Biochemist: The target is a phage-derived Gp49-like protein from Bacteroidota, possibly one domain of it: MNESSDVRKVIIFGEHFWEFYNAQTPKIKERINWTIKLIKTVERVPTKYLKNITGTTLYEMRMISGTNIYRIFCFFDKGKLVVVLNGFQKKSQKTPKNEIKLAEKLQKQYYDEQN

The starting binder is a nanobody, numbered sequentially along its chain: DVQLVESGGGLVQPGGSLRLSCAASGRTISNYYVGWFRQAPGKEREFVVAISGKGRIYDAVSLEGRFTISRDNAKNTVYLQINSLRPEDTAVYYCASSRVFSWGDGNGMGPWAYWGQGTLVTVSS

Here is the predicted structure of the unmutated complex.
């Protein structure tokens, strides 16, 4: 893979995403890897895979494997940098307010530590 | 903001062991990734091992488990235990820290926000 063809960088802030990622099966890890590669290499990412969370500066990466639904929260920092925060499996129609609150807390920590 | 100082390098015989220290000051790094890198003469700097704030270890598979990382948050210090030393382990060893860890490259690269100045390990032949 030629990194000079990438249109974005993706970094992981903190440990919440890795705790989620490392708990997944190889199949789900591969799907996560593929989605992140899509975000790194495709100029206009379809909303099927990456969508703004209404009323926030956060985005959710969107993945499905069979009947299992996964979300990874992230945001854009300066230009083409994507900062990944946390991930979870969506187990009901219920909006995971605690996961959004966690993502907002992590985003604030990211900016506070930049200064 | 964060200053990292490596110590513990020196001259050692093949088969010997060393423990390197990475002492942090300026800020508590208990929530930071801390990584060890090394650079042999004429070679590119290479990733050795990293530890997360919660203790999860990320290591380069080619090092055959001879390198063990640990952290002591009370001392704001991370250690690298190097066992069964070989002449090819001769290098300047650097520690680095960051709240972020790069995705997808398999080598534990940055962006690492803070770097030490390095400590030399020489393994005699």
């Amino acid at each position: 893979m030629n990194e000079s063809s990438d249109v974005r960088k993706v970094i992981i802030f903190g440990e919440h995403f890795w705790e989620f990622y490392n708990a997944q099966t190889p199949k789900i890890k591969e799907r996560i890897n593929w989605t992140i590669k899509l975000i790194k290499t495709v100029e206009r990412v379809p909303t099927k895979y990456l969508k703004n969370i209404t009323g926030t500066t956060l985005y959710e990466m969107r993945m499905i494997s069979g009947t299992n639904i996964y979300r990874i929260f992230c945001f854009f920092d300066k230009g083409k940098l994507v900062v990944v925060l946390n991930g979870f499996q969506k187990k009901s129609q219920k909006t995971p307010k605690n996961e959004i609150k966690l993502a907002e807390k992590l985003q604030k920590q990211y900016y506070d530590e930049q200064n | 903001d964060v200053q990292l100082v490596e110590s513990g390098g020196g001259l050692v015989q093949p088969g010997g062991s060393l423990r390197l220290s990475c002492a942090a000051s300026g800020r508590t790094i208990s929530n930071y990734y801390v990584g060890w890198f090394r650079q042999a003469p004429g070679k590119e700097r290479e990733f050795v091992v990293a530890i997360s704030g919660k203790g999860r270890i990320y290591d380069a598979v080619s090092l055959e488990g001879r390198f063990t990382i640990s952290r002591d948050n009370a001392k704001n210090t991370v250690y690298l235990q190097i066992n069964s030393l070989r002449p090819e382990d001769t290098a300047v060893y650097y520690c680095a820290s960051s709240r972020v860890f790069s995705w997808g490259d398999g080598n534990g690269m940055g962006p690492w926000a803070y770097w030490g100045q390095g400590t030399l390990v020489t393994v005699s032949s």

Structural biologist: The structures and binding effects that follow may be plausible, but all are computed rather than measured.

Biochemist: Will the target be bound less tightly after changing the nanobody's glycine 53 to lysine?

Structural biologist: Yes, less tightly, by prediction. Neither version of this CDR2 position yields a reliable model of the complex, so contacts cannot explain the drop. The starting design remains the template.

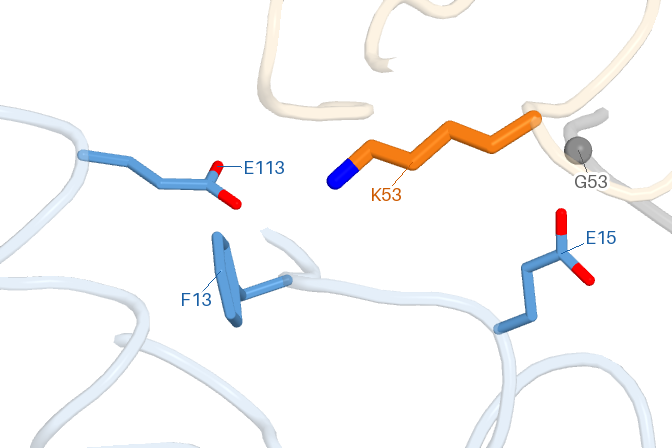
Glycine 53 to lysine near the target's Phe13, Glu15 and Glu113, with the old side chain gray, the new one orange and target residues blue. The close-ups each come from a single predicted structure, whose polar contacts are dashed; the text goes by what most predictions agree on, which may be fewer bonds.

Biochemist: Would you keep or drop the glycine 55 to valine variant?

Structural biologist: Keep it; predicted binding improves greatly, and it becomes the template. A defined binding arrangement now emerges, with Val55 in CDR2 resting against the target's helical Glu15, Trp18 and Glu19. Valine probably supplies a compact nonpolar surface that glycine lacks.

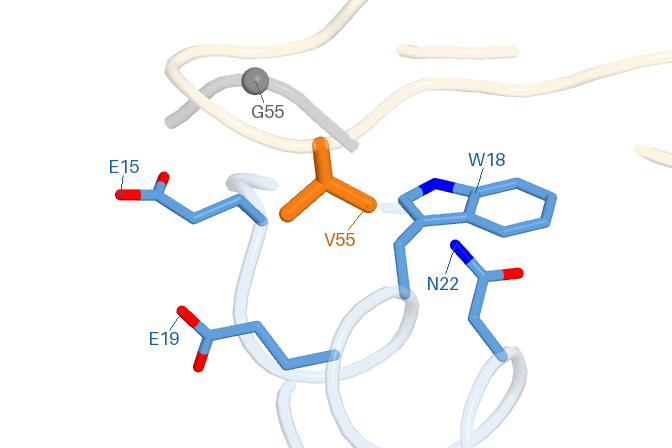
Glycine 55 to valine by the target's Glu15, Trp18, Glu19 and Asn22, with the old binder overlaid on the new pose.

Biochemist: Determine whether binding rises after changing tyrosine 33 to phenylalanine.

Structural biologist: No, it is predicted to fall sharply. Tyr33 in CDR1 lies against the target's Trp18 and hydrogen bonds to both that residue and the Gly14 backbone. With phenylalanine, the complex no longer models reliably. Only a hydroxyl is missing, which suggests its bonds help position the nanobody.

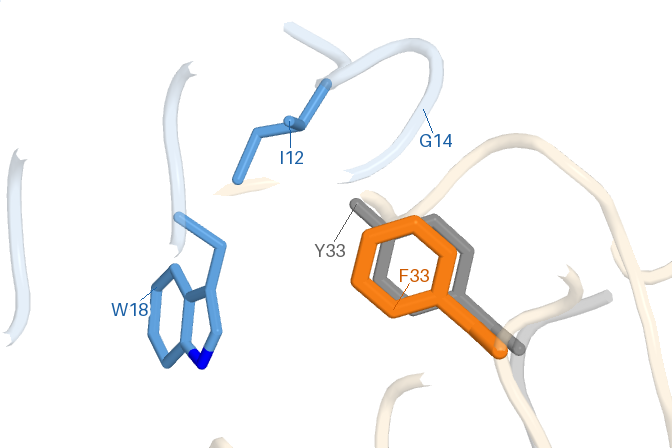
Tyrosine 33 to phenylalanine beside the target's Ile12, Gly14 and Trp18.

Biochemist: Will changing aspartate 105 to glutamate weaken the grip?

Structural biologist: No, the modelled grip is about equally tight, so the template stays. Asp105 in CDR3 only grazes the target's Lys40, and the longer glutamate grazes Lys40 and Glu3. Neither acid forms a steady salt bridge here.

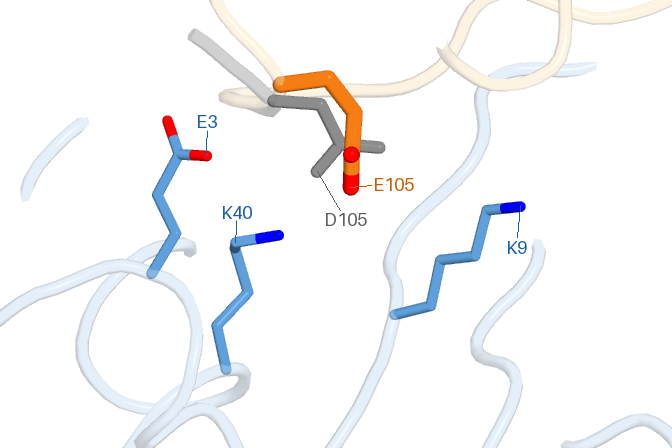
Aspartate 105 to glutamate near the target's Glu3, Lys9 and Lys40.

Biochemist: Would you keep a variant combining isoleucine 57 to glutamate, valine 100 to glutamine and aspartate 105 to glutamine?

Structural biologist: Drop it; predicted binding suffers badly, and no dependable arrangement remains. In the template, Ile57 in CDR2 covers the target's Trp18, Val100 in CDR3 meets its Ile11, and Asp105 skims its Lys40. Making two hydrophobic contacts polar is a plausible cause, but the three replacements cannot be judged separately.

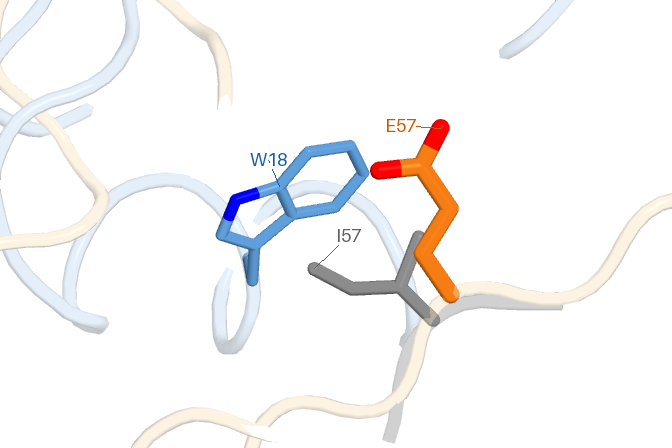
Isoleucine 57 to glutamate beside the target's Trp18, with the variant overlaid on the earlier design's pose.

Biochemist: Does binding rise with tyrosine 33 to arginine, valine 100 to isoleucine and serine 102 to tyrosine together?

Structural biologist: No, computed binding falls steeply. The nanobody shifts, and Arg33 merely brushes the target's Glu15. Ile100 reaches Phe13 as well as Ile11, Tyr102 leans on Ile11, and the binder's Arg99 gains hydrogen bonds to Gly14 and Gln109. However, Val55 leaves Glu15 and Trp18, and the binder's Arg56 loses its backbone bond to Asn22. Losing Tyr33's bonds may contribute, though no replacement is isolated.

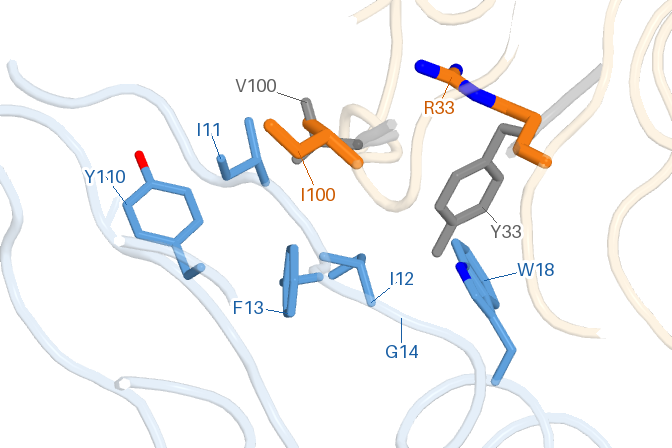
Valine 100 to isoleucine and tyrosine 33 to arginine, with target residues including Ile11, Phe13, Gly14 and Trp18.

Biochemist: Will the target be held less tightly after valine 100 to phenylalanine?

Structural biologist: No, about as tightly in the prediction, and the template is unchanged. The ring sits against the target's Ile11 just as valine does, and Tyr33 adds a hydrogen bond to the Ile12 backbone. Extra hydrophobic bulk seems tolerated but unrewarded.

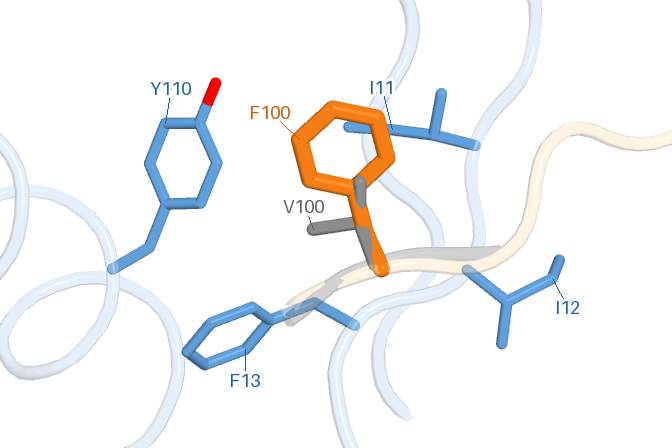
Valine 100 to phenylalanine near the target's Ile11, Ile12, Phe13 and Tyr110.

Biochemist: Keep or drop serine 102 to leucine?

Structural biologist: Either way; expected binding hardly shifts, so the template retains serine. This CDR3 residue skims the target's Val10 and Ile11, and leucine adds only a glancing touch on Lys9, apparently burying little surface. Tyr33 again picks up the Ile12 backbone bond.

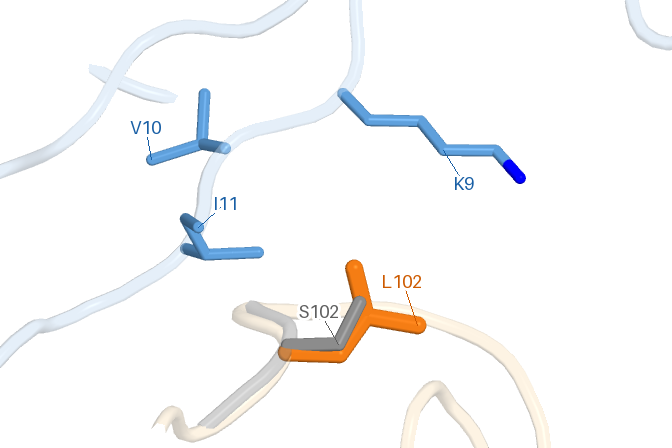
Serine 102 to leucine alongside the target's Lys9, Val10 and Ile11.

Biochemist: Determine whether binding rises after serine 52 to arginine.

Structural biologist: Yes, it is predicted to rise, making this the template. Ser52 in CDR2 scarcely reaches the target's Gly14 and Glu15, whereas arginine lies against both and forms a salt bridge with Glu15. Its reach and positive charge appear to outweigh the loss of Arg99's contact with the target's Phe13.

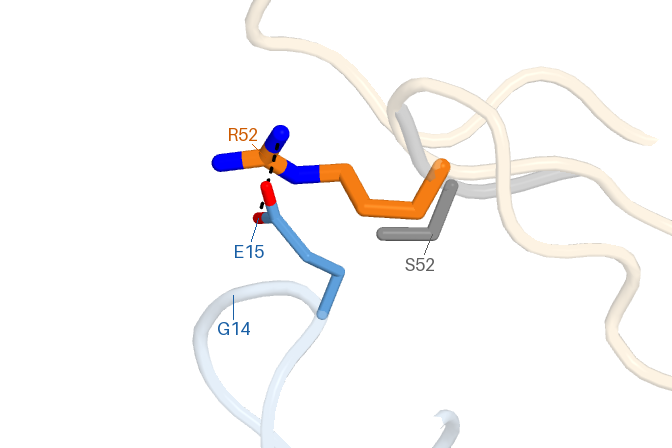
Serine 52 to arginine next to the target's Gly14 and Glu15.

Biochemist: Will valine 55 to histidine loosen the hold?

Structural biologist: Yes, the modelled hold is looser. Histidine still meets the target's Trp18 and Glu19 but loses Glu15, and Arg52's salt bridge to Glu15 disappears too. The larger, more polar ring may disturb the fit of both binder residues around that glutamate.

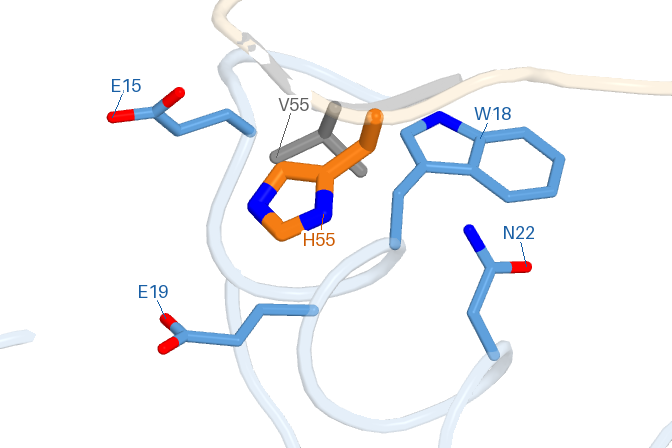
Valine 55 to histidine by the target's Glu15, Trp18, Glu19 and Asn22.

Biochemist: Would you keep the tyrosine 33 to glutamate variant?

Structural biologist: Drop it; computed binding suffers heavily. Glutamate makes no lasting contact where tyrosine engages the target's Gly14 and Trp18. The nanobody shifts, and although Arg99 regains Phe13, Arg52 loses Gly14 and Glu15, salt bridge included. A shorter, charged side chain seems unable to replace either ring or hydroxyl.

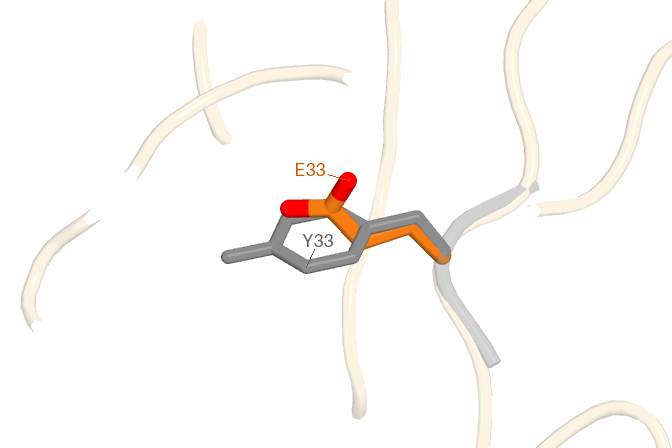
Tyrosine 33 to glutamate, with the old binder overlaid on the new pose and no target residue near enough to draw.

Biochemist: Does binding rise with serine 102 to leucine, methionine 109 to phenylalanine and tryptophan 112 to tyrosine together?

Structural biologist: Yes, predicted binding rises, and all three CDR3 replacements enter the template. Tyr112 settles against the target's Ile11, where tryptophan has no steady contact. Leu102, like serine, only skims Val10 and Ile11, and neither residue at 109 holds on to the target. The new contact is a tempting explanation, since Leu102 alone is neutral on an earlier template, but the credit belongs to the combination.

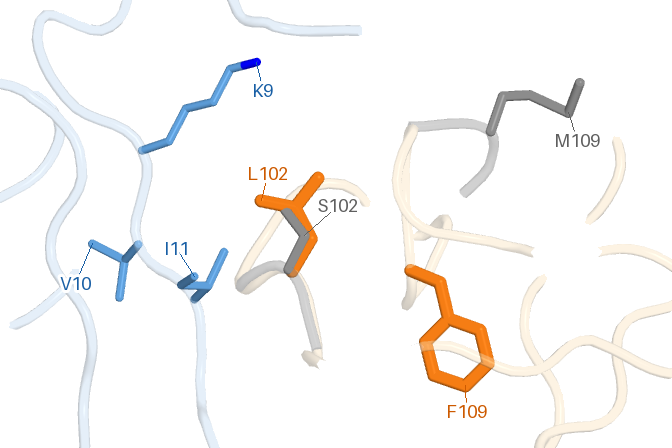
Serine 102 to leucine and methionine 109 to phenylalanine, with the target's Lys9, Val10 and Ile11.

Biochemist: Will the target be bound less tightly after tyrosine 33 to leucine?

Structural biologist: Yes, far less tightly, by prediction. In this template, Tyr33 hydrogen bonds to the target's Ile12 and Gly14 backbones and to Trp18, which it also lies against. Leucine gives no trustworthy model of the complex, suggesting that hydrophobicity alone is insufficient.

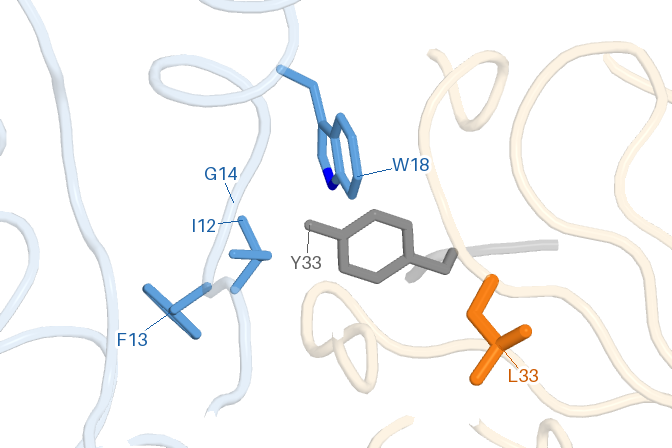
Tyrosine 33 to leucine among the target's Ile12, Phe13, Gly14 and Trp18.

Biochemist: On this template, would you keep or drop tyrosine 33 to phenylalanine?

Structural biologist: Drop it; predicted binding suffers, though less severely than before. The ring stays against the target's Gly14 and Trp18, but the hydroxyl's bonds vanish, as does Arg99's bond to the target's Tyr110 backbone. The intervening replacements may hold the nanobody in place without making the hydroxyl dispensable.

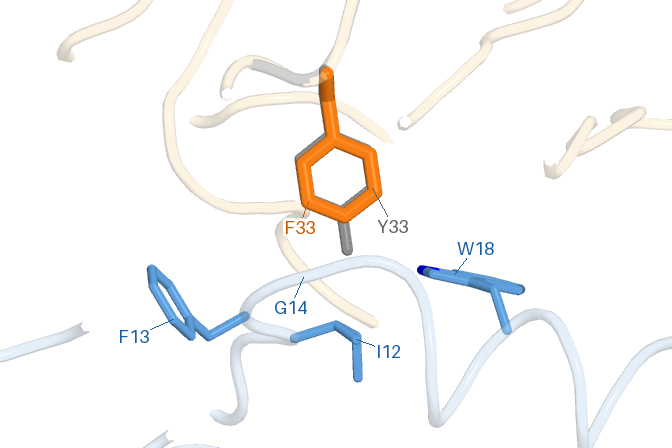
Tyrosine 33 to phenylalanine among the target's Ile12, Phe13, Gly14 and Trp18.

Biochemist: Determine whether binding rises after tryptophan 103 to tyrosine.

Structural biologist: No, it is expected to fall a long way. Trp103 in CDR3 nestles between strand and helices, among the target's Val10, Ile12, Phe17, Trp18, Tyr21, Asn33 and Ile36, while its backbone hydrogen bonds to Val10 and Lys40. With tyrosine, the nanobody docks differently, placing that residue against Lys9, Ile11 and Leu81. The smaller ring probably cannot fill this largely hydrophobic pocket.

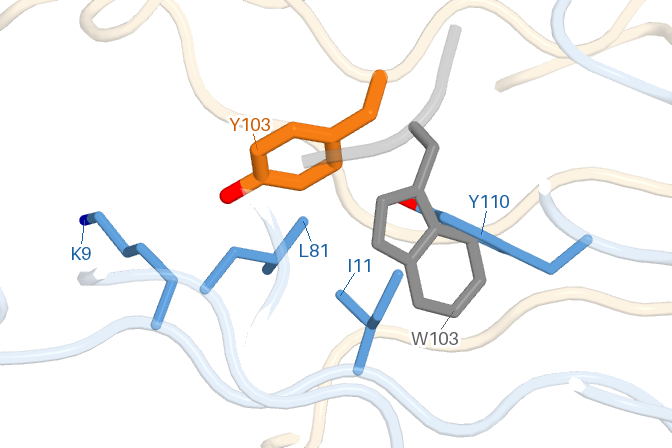
Tryptophan 103 to tyrosine near the target's Lys9, Ile11, Leu81 and Tyr110, with the old binder overlaid on the new pose.

Biochemist: Will valine 100 to asparagine weaken binding?

Structural biologist: Yes, modelled binding is much weaker. Asparagine still contacts the target's Ile11, but the nanobody shifts and Arg99 loses its bond to the Tyr110 backbone. Since phenylalanine is tolerated here, polarity is the likelier problem: isoleucine's side chain offers an amide no hydrogen-bond partner.

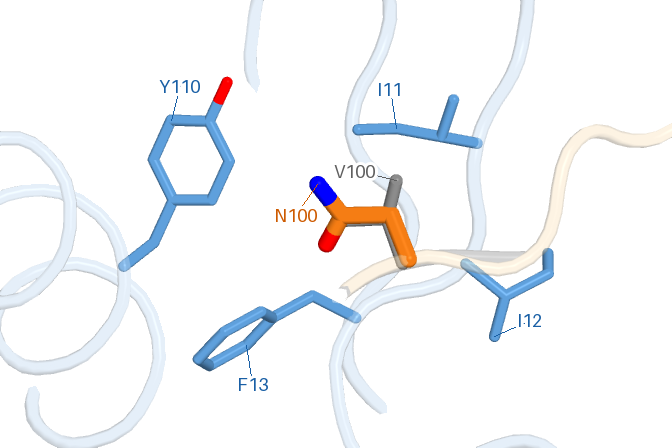
Valine 100 to asparagine near the target's Ile11, Ile12, Phe13 and Tyr110.

Biochemist: Would you keep the arginine 52 to leucine variant?

Structural biologist: Drop it; predicted binding suffers. Leucine still lies against the target's Gly14 and Glu15 but cannot form the salt bridge. Val55 also loses Glu15, and Arg99 loses its bonds to the Tyr110 and Glu113 backbones. Arg99's renewed contact with Phe13 and a new salt bridge from Asp105 to the target's Lys40 do not compensate. Charge at 52 seems to matter alongside bulk.

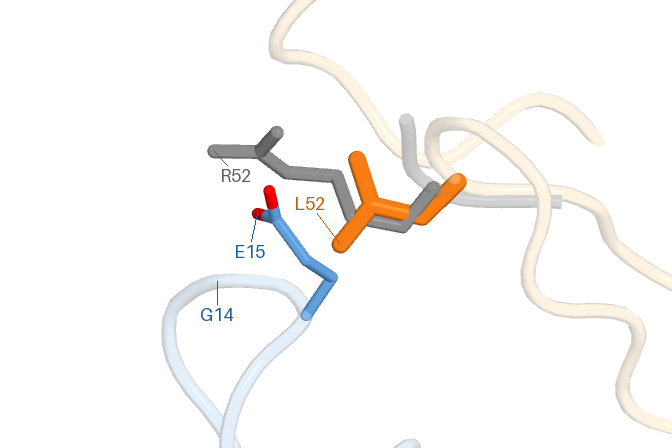
Arginine 52 to leucine next to the target's Gly14 and Glu15.

Biochemist: Which design is best overall?

Structural biologist: The one carrying Arg52, Val55, Leu102, Phe109 and Tyr112, which has a confidently modelled interface and is predicted to bind far better than the start: DVQLVESGGGLVQPGGSLRLSCAASGRTISNYYVGWFRQAPGKEREFVVAIRGKVRIYDAVSLEGRFTISRDNAKNTVYLQINSLRPEDTAVYYCASSRVFLWGDGNGFGPYAYWGQGTLVTVSS

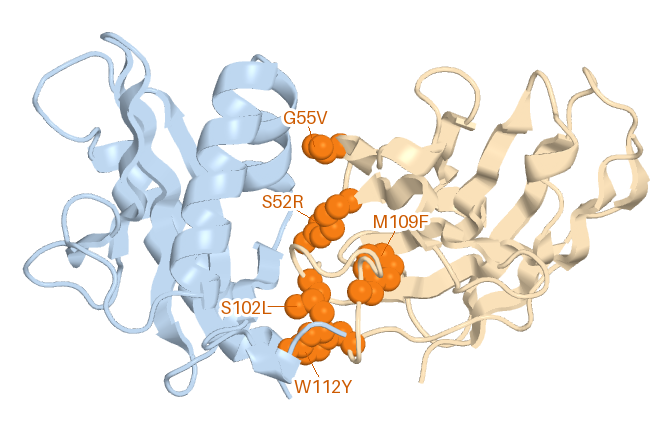
The whole final complex, with the target pale blue, the binder pale orange and side chains that differ from the start as orange spheres.

Biochemist: What does this target want from a binder?

Structural biologist: The predictions favor a CDR3 that pairs with the target's strand, through backbone bonds from Phe101 to Ile12 and from Trp103 to Val10, with tryptophan filling the adjoining pocket. They favor a nonpolar residue at 100 against the target's Ile11, which the binder's Tyr112 also meets. At 33 they favor tyrosine, for both ring and hydroxyl, joining Val55, Ile57 and Phe101 around the target's Trp18. Compact valine at 55 and positive arginine at 52 suit the target's Glu15, while the binder's Arg56 and Arg99 add hydrogen bonds to the helices.

Positions 102 and 105 appear more forgiving. The predictions argue against replacing Tyr33, shrinking Trp103, making position 100 polar, putting histidine at 55 or removing the charge at 52.